# Reading a nanobody interface, edit by edit

The starting design is a 124-residue nanobody directed at an antibiotic biosynthesis monooxygenase from Chloroflexota. All structures here are computed, so every effect on binding is a prediction rather than a measurement.

Target sequence: MPAYGCYVKFTTQPGQRDALVEHLLSAAAFIEKAAGCELYIINTSPTEPESVWVTEVWRSQEEHDASLTIEGAQAAIKQVLPLLAGSPEKIDVLPVGGKGLSLA

Starting nanobody: QVQLQESGGGLVQAGGSLRLSCTVSGRSLGPYVLGWFRQAAGKGREFVAAMRWATSDTYHTDSVKGRFTISKDSAKNTMYLQMNSLKPEDTAVYYCAHEKSIAQMVLNRPKNNWGQGTQVTVSS

Backbone model:
């Protein structure tokens, strides 16, 4: 199975970036233990004060998709949605190699 | 196989109201989240609001705060979006969709299981 990766951009209402980061870090504690999670990093932007990016690598897309059905992930999205200025943006990628990958 | 049919769009002046309907056939809705998305010309589809069918719990972004209300009629297998205080920036094609999880609905690419959409045009 090919590895799966994505970049997710959240854009918040003014003043809500740090609250979003706290919710995402809390969710990350559950997500990083999910089967197939290889990398899950929450990033702020040096130039866009309301933007938060998540960098993800998963062993497979199927395992990533399954992680979105767990109760902790759904609870986190419920808390996150009111902070957002619009829909999250997502770019899907297929990791092919590089430092930091532990592919089975 | 689930079929979705949107209706209720139209032309309205700023400040006006419309109610959109999404009628669902072909499946029991109990385990599902139903949601509304919209797509303005030249833009991608964006999430508007959703409801977990079994509990009627709702989910929304701040962009429609206080103006849009999502509801259902279980006997008719129909979800509604009541849109009040409409603005020109609400002009879009509105689509309904279903997923088993709010996280999948908001974060995943939508699967190709949408209705045909209904046009809402808000004139100034």
């Amino acid at each position: 199975m090919p590895a799966y990766g994505c970049y997710v951009k959240f854009t918040t209402q003014p003043g809500q970036r740090d609250a979003l980061v706290e919710h995402l870090l809390s969710a990350a504690a559950f997500i990083e233990k999910a089967a197939g999670c290889e990398l899950y990093i929450i990033n702020t932007s040096p130039t866009e004060p309301e933007s938060v990016w998540v960098t993800e690598v998963w062993r497979s897309q199927e395992e990533h998709d399954a992680s979105l059905t767990i109760e902790g992930a759904q609870a986190a999205i419920k808390q996150v949605l009111p902070l957002l200025a619009g829909s999250p943006e997502k770019i899907d990628v297929l990791p092919v190699g590089g430092k930091g990958l532990s592919l089975a | 196989q689930v079929q979705l049919q949107e209706s209720g769009g139209g032309l309205v002046q700023a400040g006006g109201s419309l109610r959109l309907s999404c009628t669902v056939s072909g499946r029991s809705l109990g385990p599902y989240v139903l949601g509304w998305f919209r797509q303005a010309a030249g833009k991608g589809r964006e999430f508007v609001a959703a409801m977990r069918w079994a509990t009627s719990d709702t989910y929304h972004t701040d962009s429609v705060k206080g103006r849009f209300t999502i509801s259902k009629d279980s006997a008719k297998n129909t979800m509604y979006l009541q849109m009040n205080s409409l603005k020109p920036e609400d002009t879009a094609v509105y689509y309904c969709a279903h997923e088993k999880s709010i996280a999948q609905m908001v974060l995943n690419r939508p699967k190709n299981n949408w209705g045909q959409g209904t046009q809402v045009t808000v004139s100034s």

Numbering runs sequentially along each chain, without an antibody numbering scheme.

The nanobody's CDR3 loop makes most of the contacts. Its residues 101 to 108 lie against the target's helical D65, L68, T69, Q74, I77 and L81, and reach strand residues F10 and K90 and loop residue P88. From CDR2, R52 hydrogen-bonds to target Q74 and Y59 rests on target K78 and L81. Framework residue F47 meets target L81 and S87, and D62 touches target Q13.

Each variant is built on, and compared with, the baseline: the best design so far.

## 1. S101R/L107Y/R109E

In CDR3, S101 hydrogen-bonds to the target's L68 backbone, L107 sits against target F10, I77 and P88, and R109 has no steady partner. Do these edits make the nanobody a weaker binder?

Yes, far weaker in prediction, with no reliable pose. Bulkier residues at two contact positions may crowd the interface, though the charge reversal could also contribute.

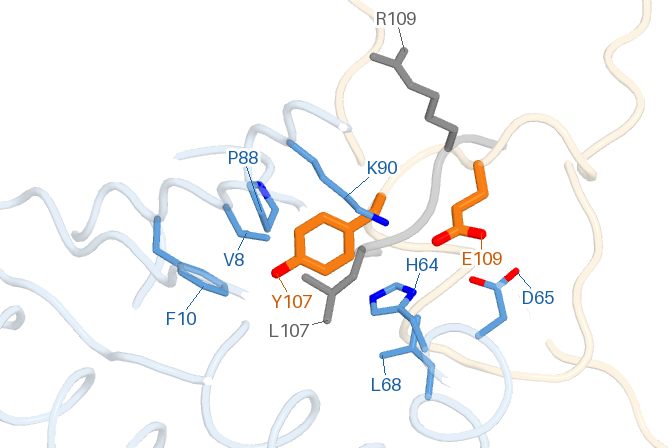
L107Y and R109E overlaid on the baseline pose near target F10, L68, P88 and K90, with old side chains gray, new ones orange and target residues blue. Only one of the repeated predictions is pictured each time, with dashes for its possible hydrogen bonds; the text follows the consensus of the predictions, so the two can differ.

## 2. A103T

A103, in CDR3, rests on the target's L68. Should we expect threonine to leave binding intact, or change it?

Change it, much for the worse: the prediction settles on no dependable pose. Threonine adds only a methyl and a hydroxyl, which suggests little spare room here.

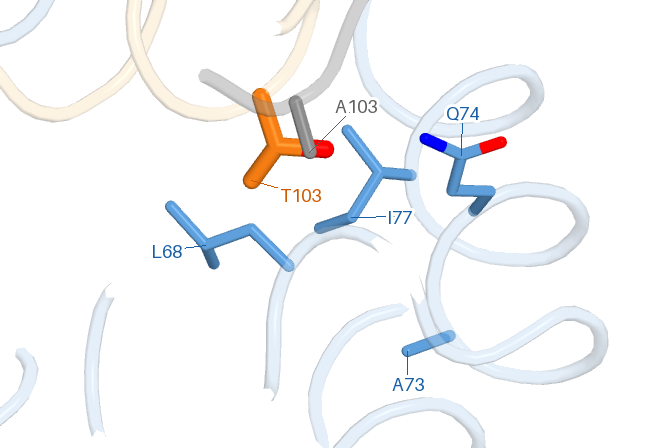
A103T with target L68, A73, Q74 and I77.

## 3. S28T/I102V/Q104L

S28, in CDR1, makes no lasting contact. In CDR3, I102 touches target Q74 and I77, and Q104 touches target L68. Is there any binding benefit from these edits?

Yes, a predicted benefit, and this becomes the baseline. L104 spreads across target D65, L68 and T69, V102 keeps I77, and T28 stays unengaged. R52 loses its bond to target Q74, and L107 leaves target I77. Leucine plausibly covers the helix better than polar glutamine, but the three edits share the credit.

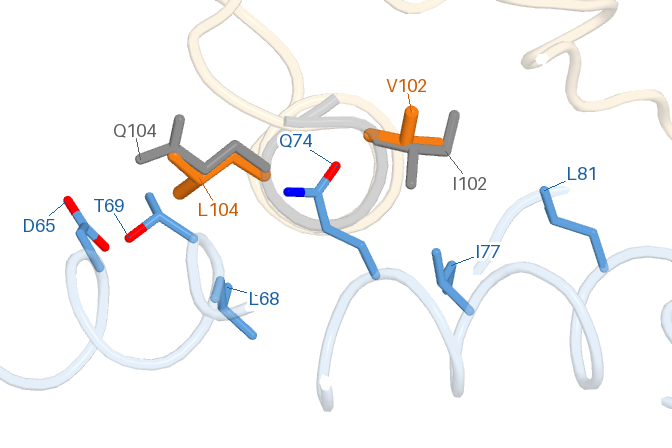
Q104L and I102V with target D65, L68, T69, Q74 and I77.

## 4. S101N/V102A/V106L

Within CDR3, S101 bonds to the target's L68 backbone, V102 touches target I77, and V106 nestles against target I77, L81 and P88. In what direction, if any, would these edits move binding?

Sharply downward in the model, which finds no convincing pose. Alanine offers less greasy surface, while asparagine and leucine need more room. Any of these could be responsible.

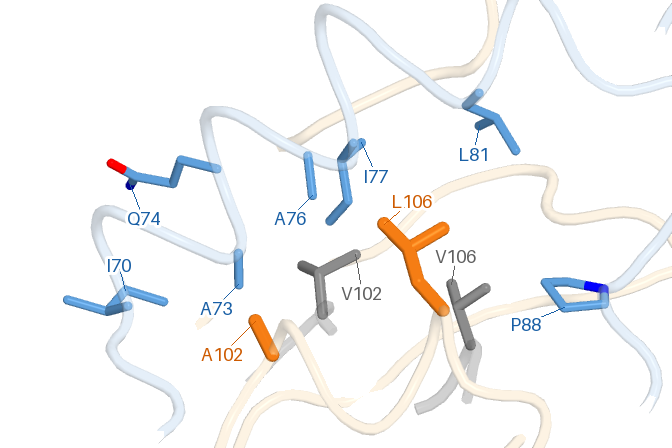
V106L and V102A with target Q74, I77, L81 and P88.

## 5. L104N/V106L

In CDR3, L104 covers target D65, L68 and T69, while V106 meets target I77, L81 and P88. Does this pair weaken binding?

Yes, it is predicted to be weaker. N104 bonds to the target's D65 backbone but gives up T69, and L106 retains only I77. Elsewhere, R52 and R109 gain hydrogen bonds, while A103 and L107 lose contact with target I77 and F10 respectively. The new bonds apparently cannot repay the lost nonpolar packing.

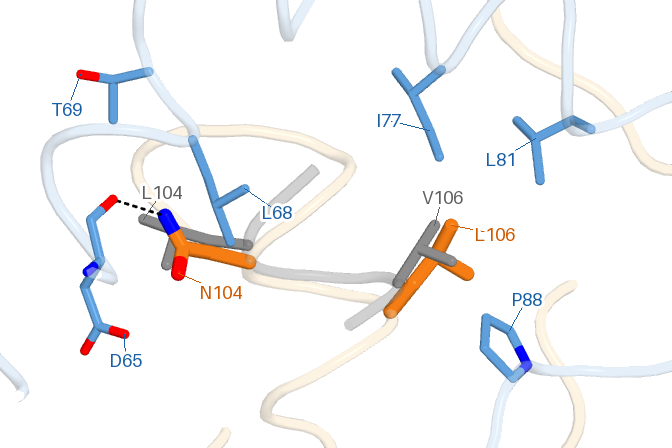
L104N and V106L with target D65, L68, I77, L81 and P88.

## 6. R52Q/A103Y

In the baseline, CDR2's R52 forms a salt bridge with target E71, and CDR3's A103 lies against target L68 and I77. Should binding survive these edits unchanged?

No, the predicted loss is large, and the pose becomes uncertain. Glutamine has no charge for the bridge, and tyrosine probably overfills a site that already rejects threonine.

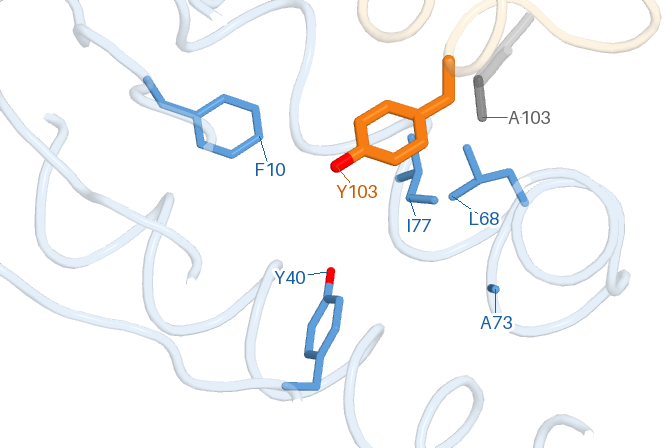
A103Y with target F10, L68, A73 and I77.

## 7. V106F/L107G

These CDR3 neighbors cover a hydrophobic patch on the target: V106 meets I77, L81 and P88, and L107 meets F10, L68 and P88. Is anything gained by this pair?

Nothing. It is a severe predicted liability, leaving no trustworthy pose. Glycine removes a side chain and loosens the loop, and an aromatic ring next door is probably a poor substitute.

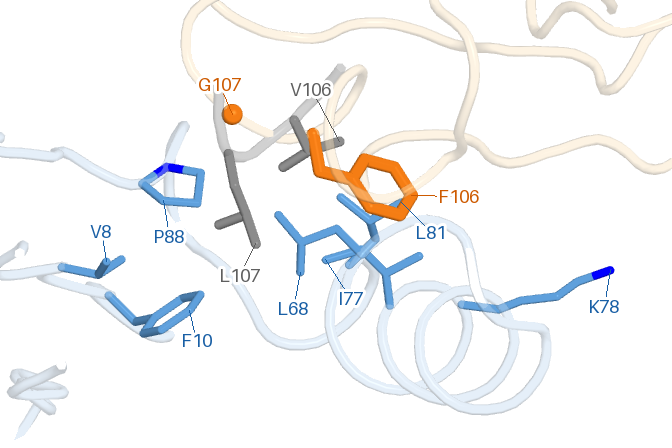
L107G and V106F overlaid on the baseline pose near target F10, I77, L81 and P88.

## 8. K100H/V106L/N108D

Along CDR3, K100 grazes target T69, V106 sits on the hydrophobic patch, and N108 hydrogen-bonds to target D65 and K90. Which way, if any, would binding move?

Steeply downward, by prediction, with no clear placement on the target. Aspartate lacks asparagine's hydrogen-bond donor and may repel target D65, although the other edits cloud the explanation.

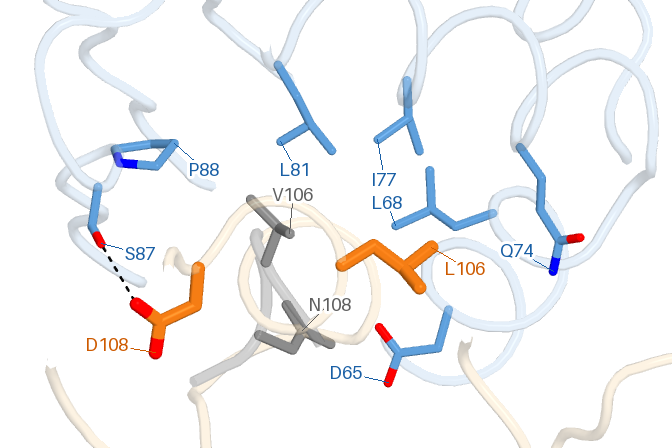
V106L and N108D with target D65, I77, L81 and P88.

## 9. S101A

CDR3's S101 bonds to the target's L68 backbone and touches its T69 and Q74. Does alanine make a weaker binder?

Yes, a much weaker one in the model, without a reliable pose. Only a hydroxyl is removed, so its hydrogen bonding likely helps anchor the loop.

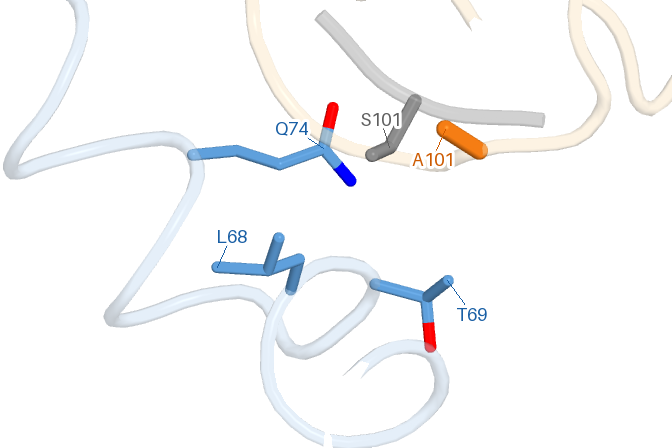
S101A overlaid on the baseline pose near target L68, T69 and Q74.

## 10. V33A

V33, in CDR1, has no steady contact with the target. Should we expect alanine to leave binding intact, or change it?

Change it for the better, the prediction says, and the edit is carried forward. A33 makes no lasting contact either. However, A103's backbone now bonds to target Q74 and D62 bonds to target Q13, while S101 stops packing against Q74. The effect seems indirect, perhaps through room for the binding loops to settle.

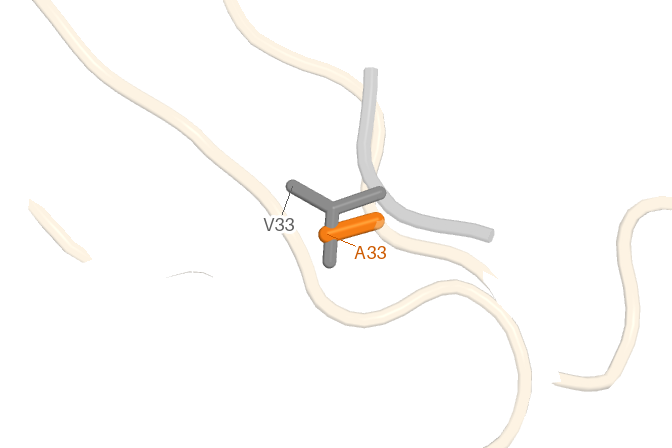
V33A, with no target residue close enough to draw.

## 11. P31D/P110D

Neither P31 in CDR1 nor P110 in CDR3 steadily touches the target. Is there any benefit from two aspartates?

Yes, predicted binding improves, making this the baseline. Neither aspartate engages the target, but S101 gains a hydrogen bond to target Q74 and R109 gains one to the target's P88 backbone. R52 loses contact with Q74, and D62 with target Q13. Removing prolines may let the loops adjust, though the contacts cannot separate this from the added charge.

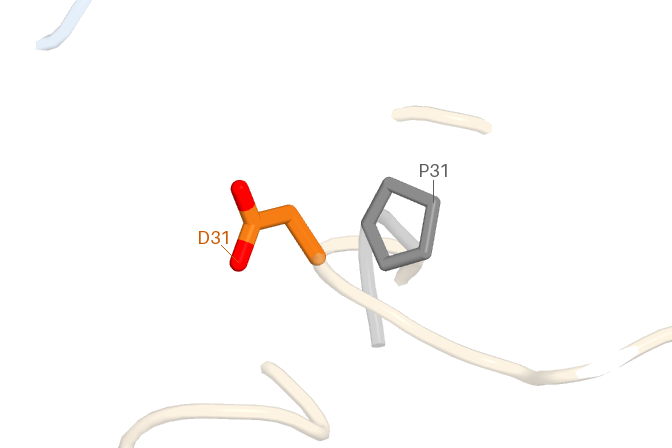
P31D, with no target residue close enough to draw.

## 12. R52W

R52 reaches from CDR2 to pair with the target's E71. In what direction, if any, would tryptophan move binding?

Far downward, as modelled. W52 leans on target K78 instead, and Y59 shifts from target I77 and K78 toward P82 and the L81 backbone. Losing the salt bridge and disturbing the tyrosine probably cost more than the new contacts provide.

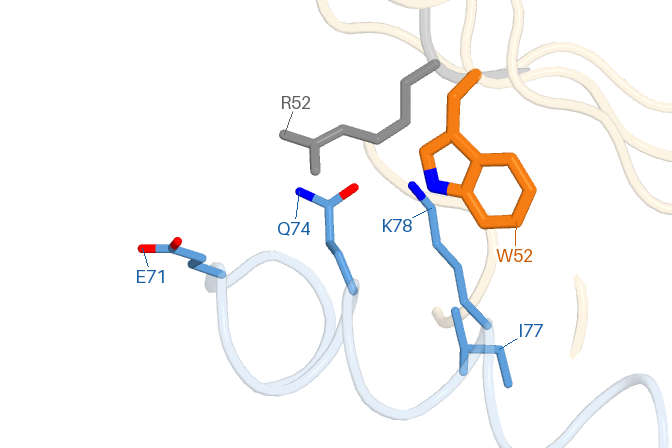
R52W with target E71, Q74, I77 and K78.

## 13. S101H

CDR3's S101 now bonds to both the L68 backbone and Q74 of the target, and touches its T69. Does histidine weaken binding?

Yes, greatly, according to the model. H101 finds no steady partner, and both R52's salt bridge and V102's contact with target I77 disappear. Histidine can form hydrogen bonds, but its ring probably cannot fit where serine does.

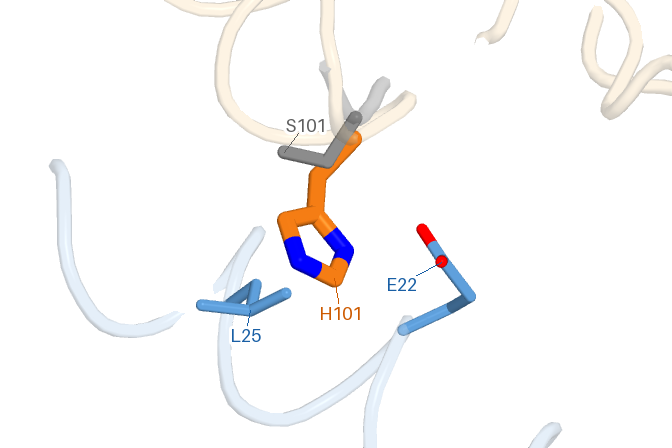
S101H in an overlay of variant and baseline, with target E22 and L25.

## 14. A103K/K111T

In CDR3, A103 is tucked against target L68, A73 and I77, its backbone bonded to Q74, while K111 brushes target Q61. Should we expect binding to hold steady or change?

To change, with a large predicted loss. The nanobody adopts a different pose, where K103 forms a salt bridge with target E56 and contacts H64, L68 and K90. T111 has no steady partner. Lysine likely cannot fit alanine's niche, and a new salt bridge does not guarantee a better interface.

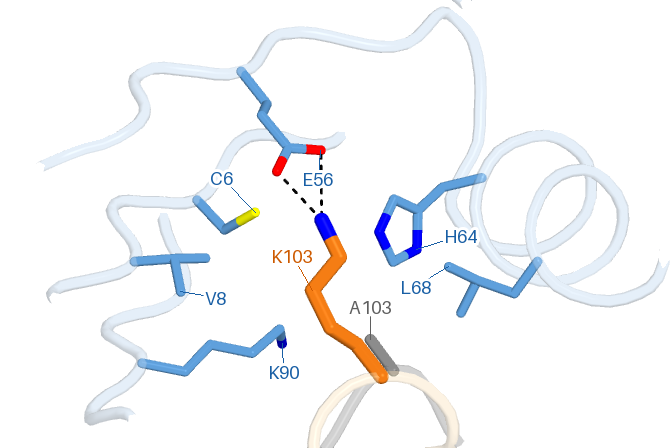
A103K in an overlay of variant and baseline, with target E56, H64, L68 and K90.

## 15. Y59W/A103H/K111S

CDR2's Y59 lies across target I77, K78 and L81. In CDR3, A103 fills its niche beside target L68, and K111 skims target Q61. Do these edits bring any benefit?

None. They are a major predicted liability, and no credible pose emerges. Histidine at 103 is the natural suspect, given the earlier enlargements there, but it is not tested alone.

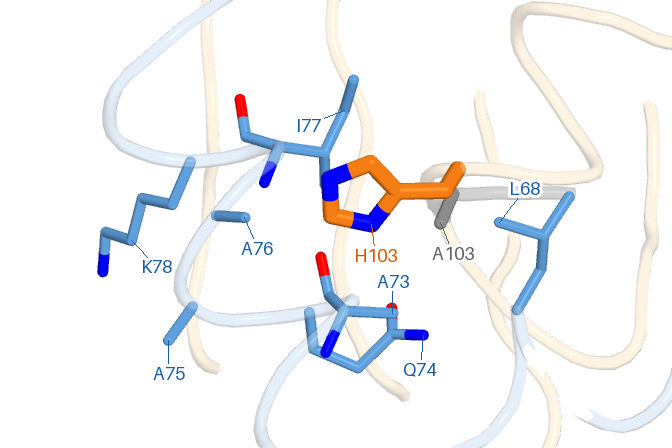
A103H overlaid on the baseline pose near target L68, A73, Q74 and I77.

## 16. D57S/L104F

D57, in CDR2, forms a salt bridge with target K78, and CDR3's L104 rests on target D65 and L68. Where, if anywhere, would these edits take binding?

A long way down in prediction, with the pose unresolved. Serine gives up the charge pairing, and phenylalanine may fit the helix less well than leucine. Either could explain the loss.

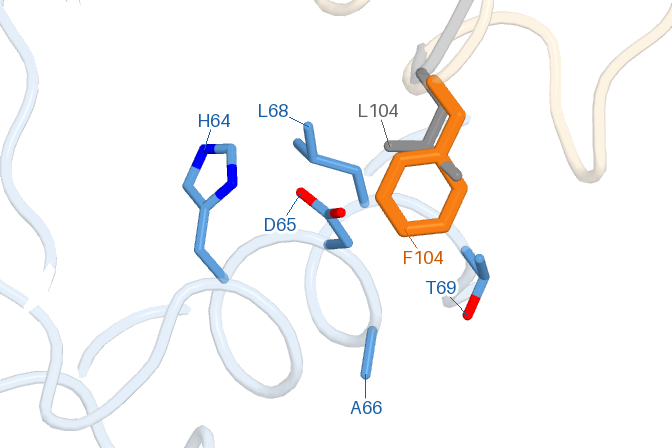
L104F overlaid on the baseline pose near target D65, L68 and T69.

## 17. T58V

T58, in CDR2, only grazes the target's K78. Does valine make a weaker binder?

No, predicted binding is about the same, and the baseline stays. V58 grazes K78 just as lightly. The side chains are similar in shape, and the hydroxyl seems to contribute little.

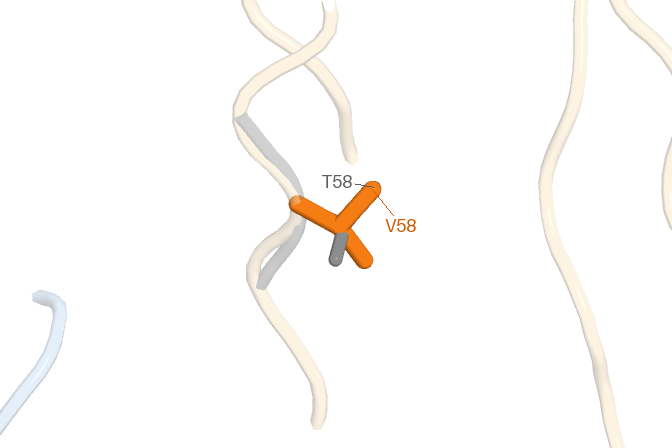
T58V, with no target residue close enough to draw.

## 18. Y59W/N108R

CDR2's Y59 covers target I77, K78 and L81, and CDR3's N108 bonds to target D65 and K90. Should we expect this pair to preserve binding, or alter it?

Alter it, for the worse, in the model. W59 keeps tyrosine's partners and adds a bond to the target's Q74 backbone. R108 forms a salt bridge with D65 but loses K90, and V102 leaves target I77. Arginine may sit poorly beside the positive K90, or tryptophan may displace V102.

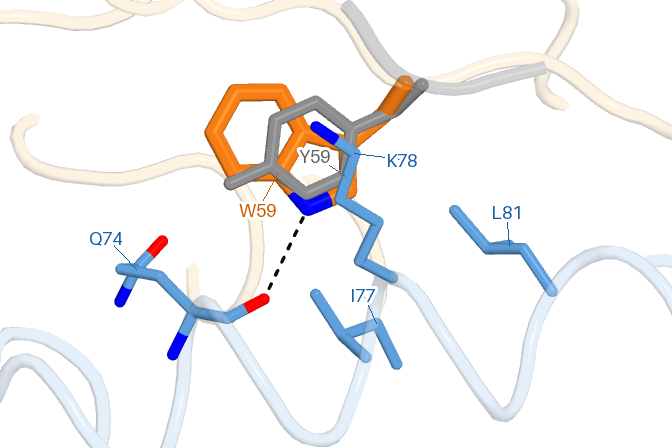
Y59W with target Q74, I77, K78 and L81.

## 19. R52Y/S101Q/A103T

CDR2's R52 pairs with target E71. In CDR3, S101 bonds to target L68 and Q74, and A103 fits against target L68, A73 and I77. Is there any gain from replacing them?

None: predicted binding falls heavily, and no firm pose remains. The variant removes the salt bridge and enlarges two small residues, so several causes are plausible.

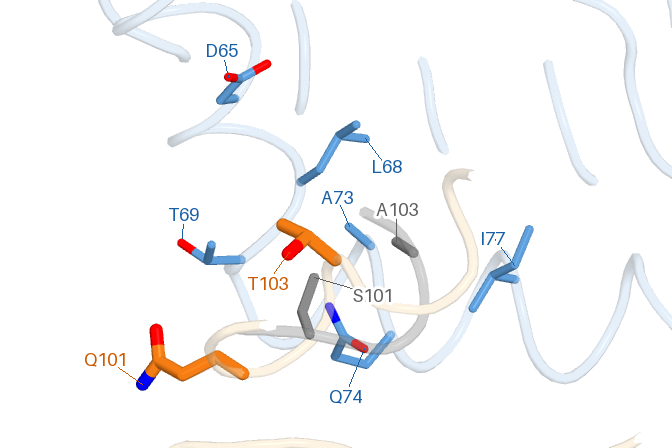
A103T and S101Q overlaid on the baseline pose near target L68, T69, Q74 and I77.

## What this target wants

The best design is variant 11, which carries S28T/P31D/V33A/I102V/Q104L/P110D. It is predicted to bind far better than the start, with a confidently modelled interface.

Final nanobody: QVQLQESGGGLVQAGGSLRLSCTVSGRTLGDYALGWFRQAAGKGREFVAAMRWATSDTYHTDSVKGRFTISKDSAKNTMYLQMNSLKPEDTAVYYCAHEKSVALMVLNRDKNNWGQGTQVTVSS

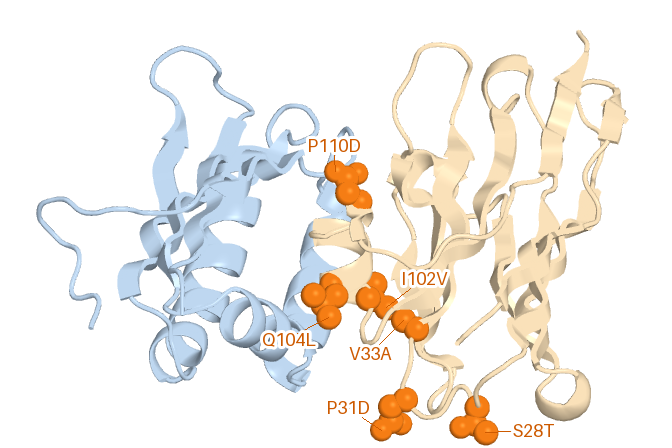
The final complex, with the target pale blue, the nanobody pale orange and side chains that differ from the start as orange spheres.

The predictions favor a closely fitted CDR3. The clearest preferences, supported by single edits, are serine at 101, bonding to the target's L68 backbone and Q74, and alanine at 103, between its L68, A73 and I77. Around them, aliphatic V102, L104, V106 and L107 cover the target's L68, I77, L81, F10 and P88, while neutral N108 links its D65 and K90. Those positions were only edited in combination, so the evidence is less direct.

In CDR2, the models favor positive R52 opposite target E71 and, less certainly, negative D57 opposite target K78, with aromatic Y59 across the helix. Framework residues E46 and F47 hold the target's S87. Away from direct contact, they favor alanine at 33 and the paired aspartates at 31 and 110.

The predictions argue against enlarging 101, 103 or 106, removing the hydroxyl at 101, charging 108, or giving up the salt bridges. Fit appears to matter more here than added bulk or an extra polar bond.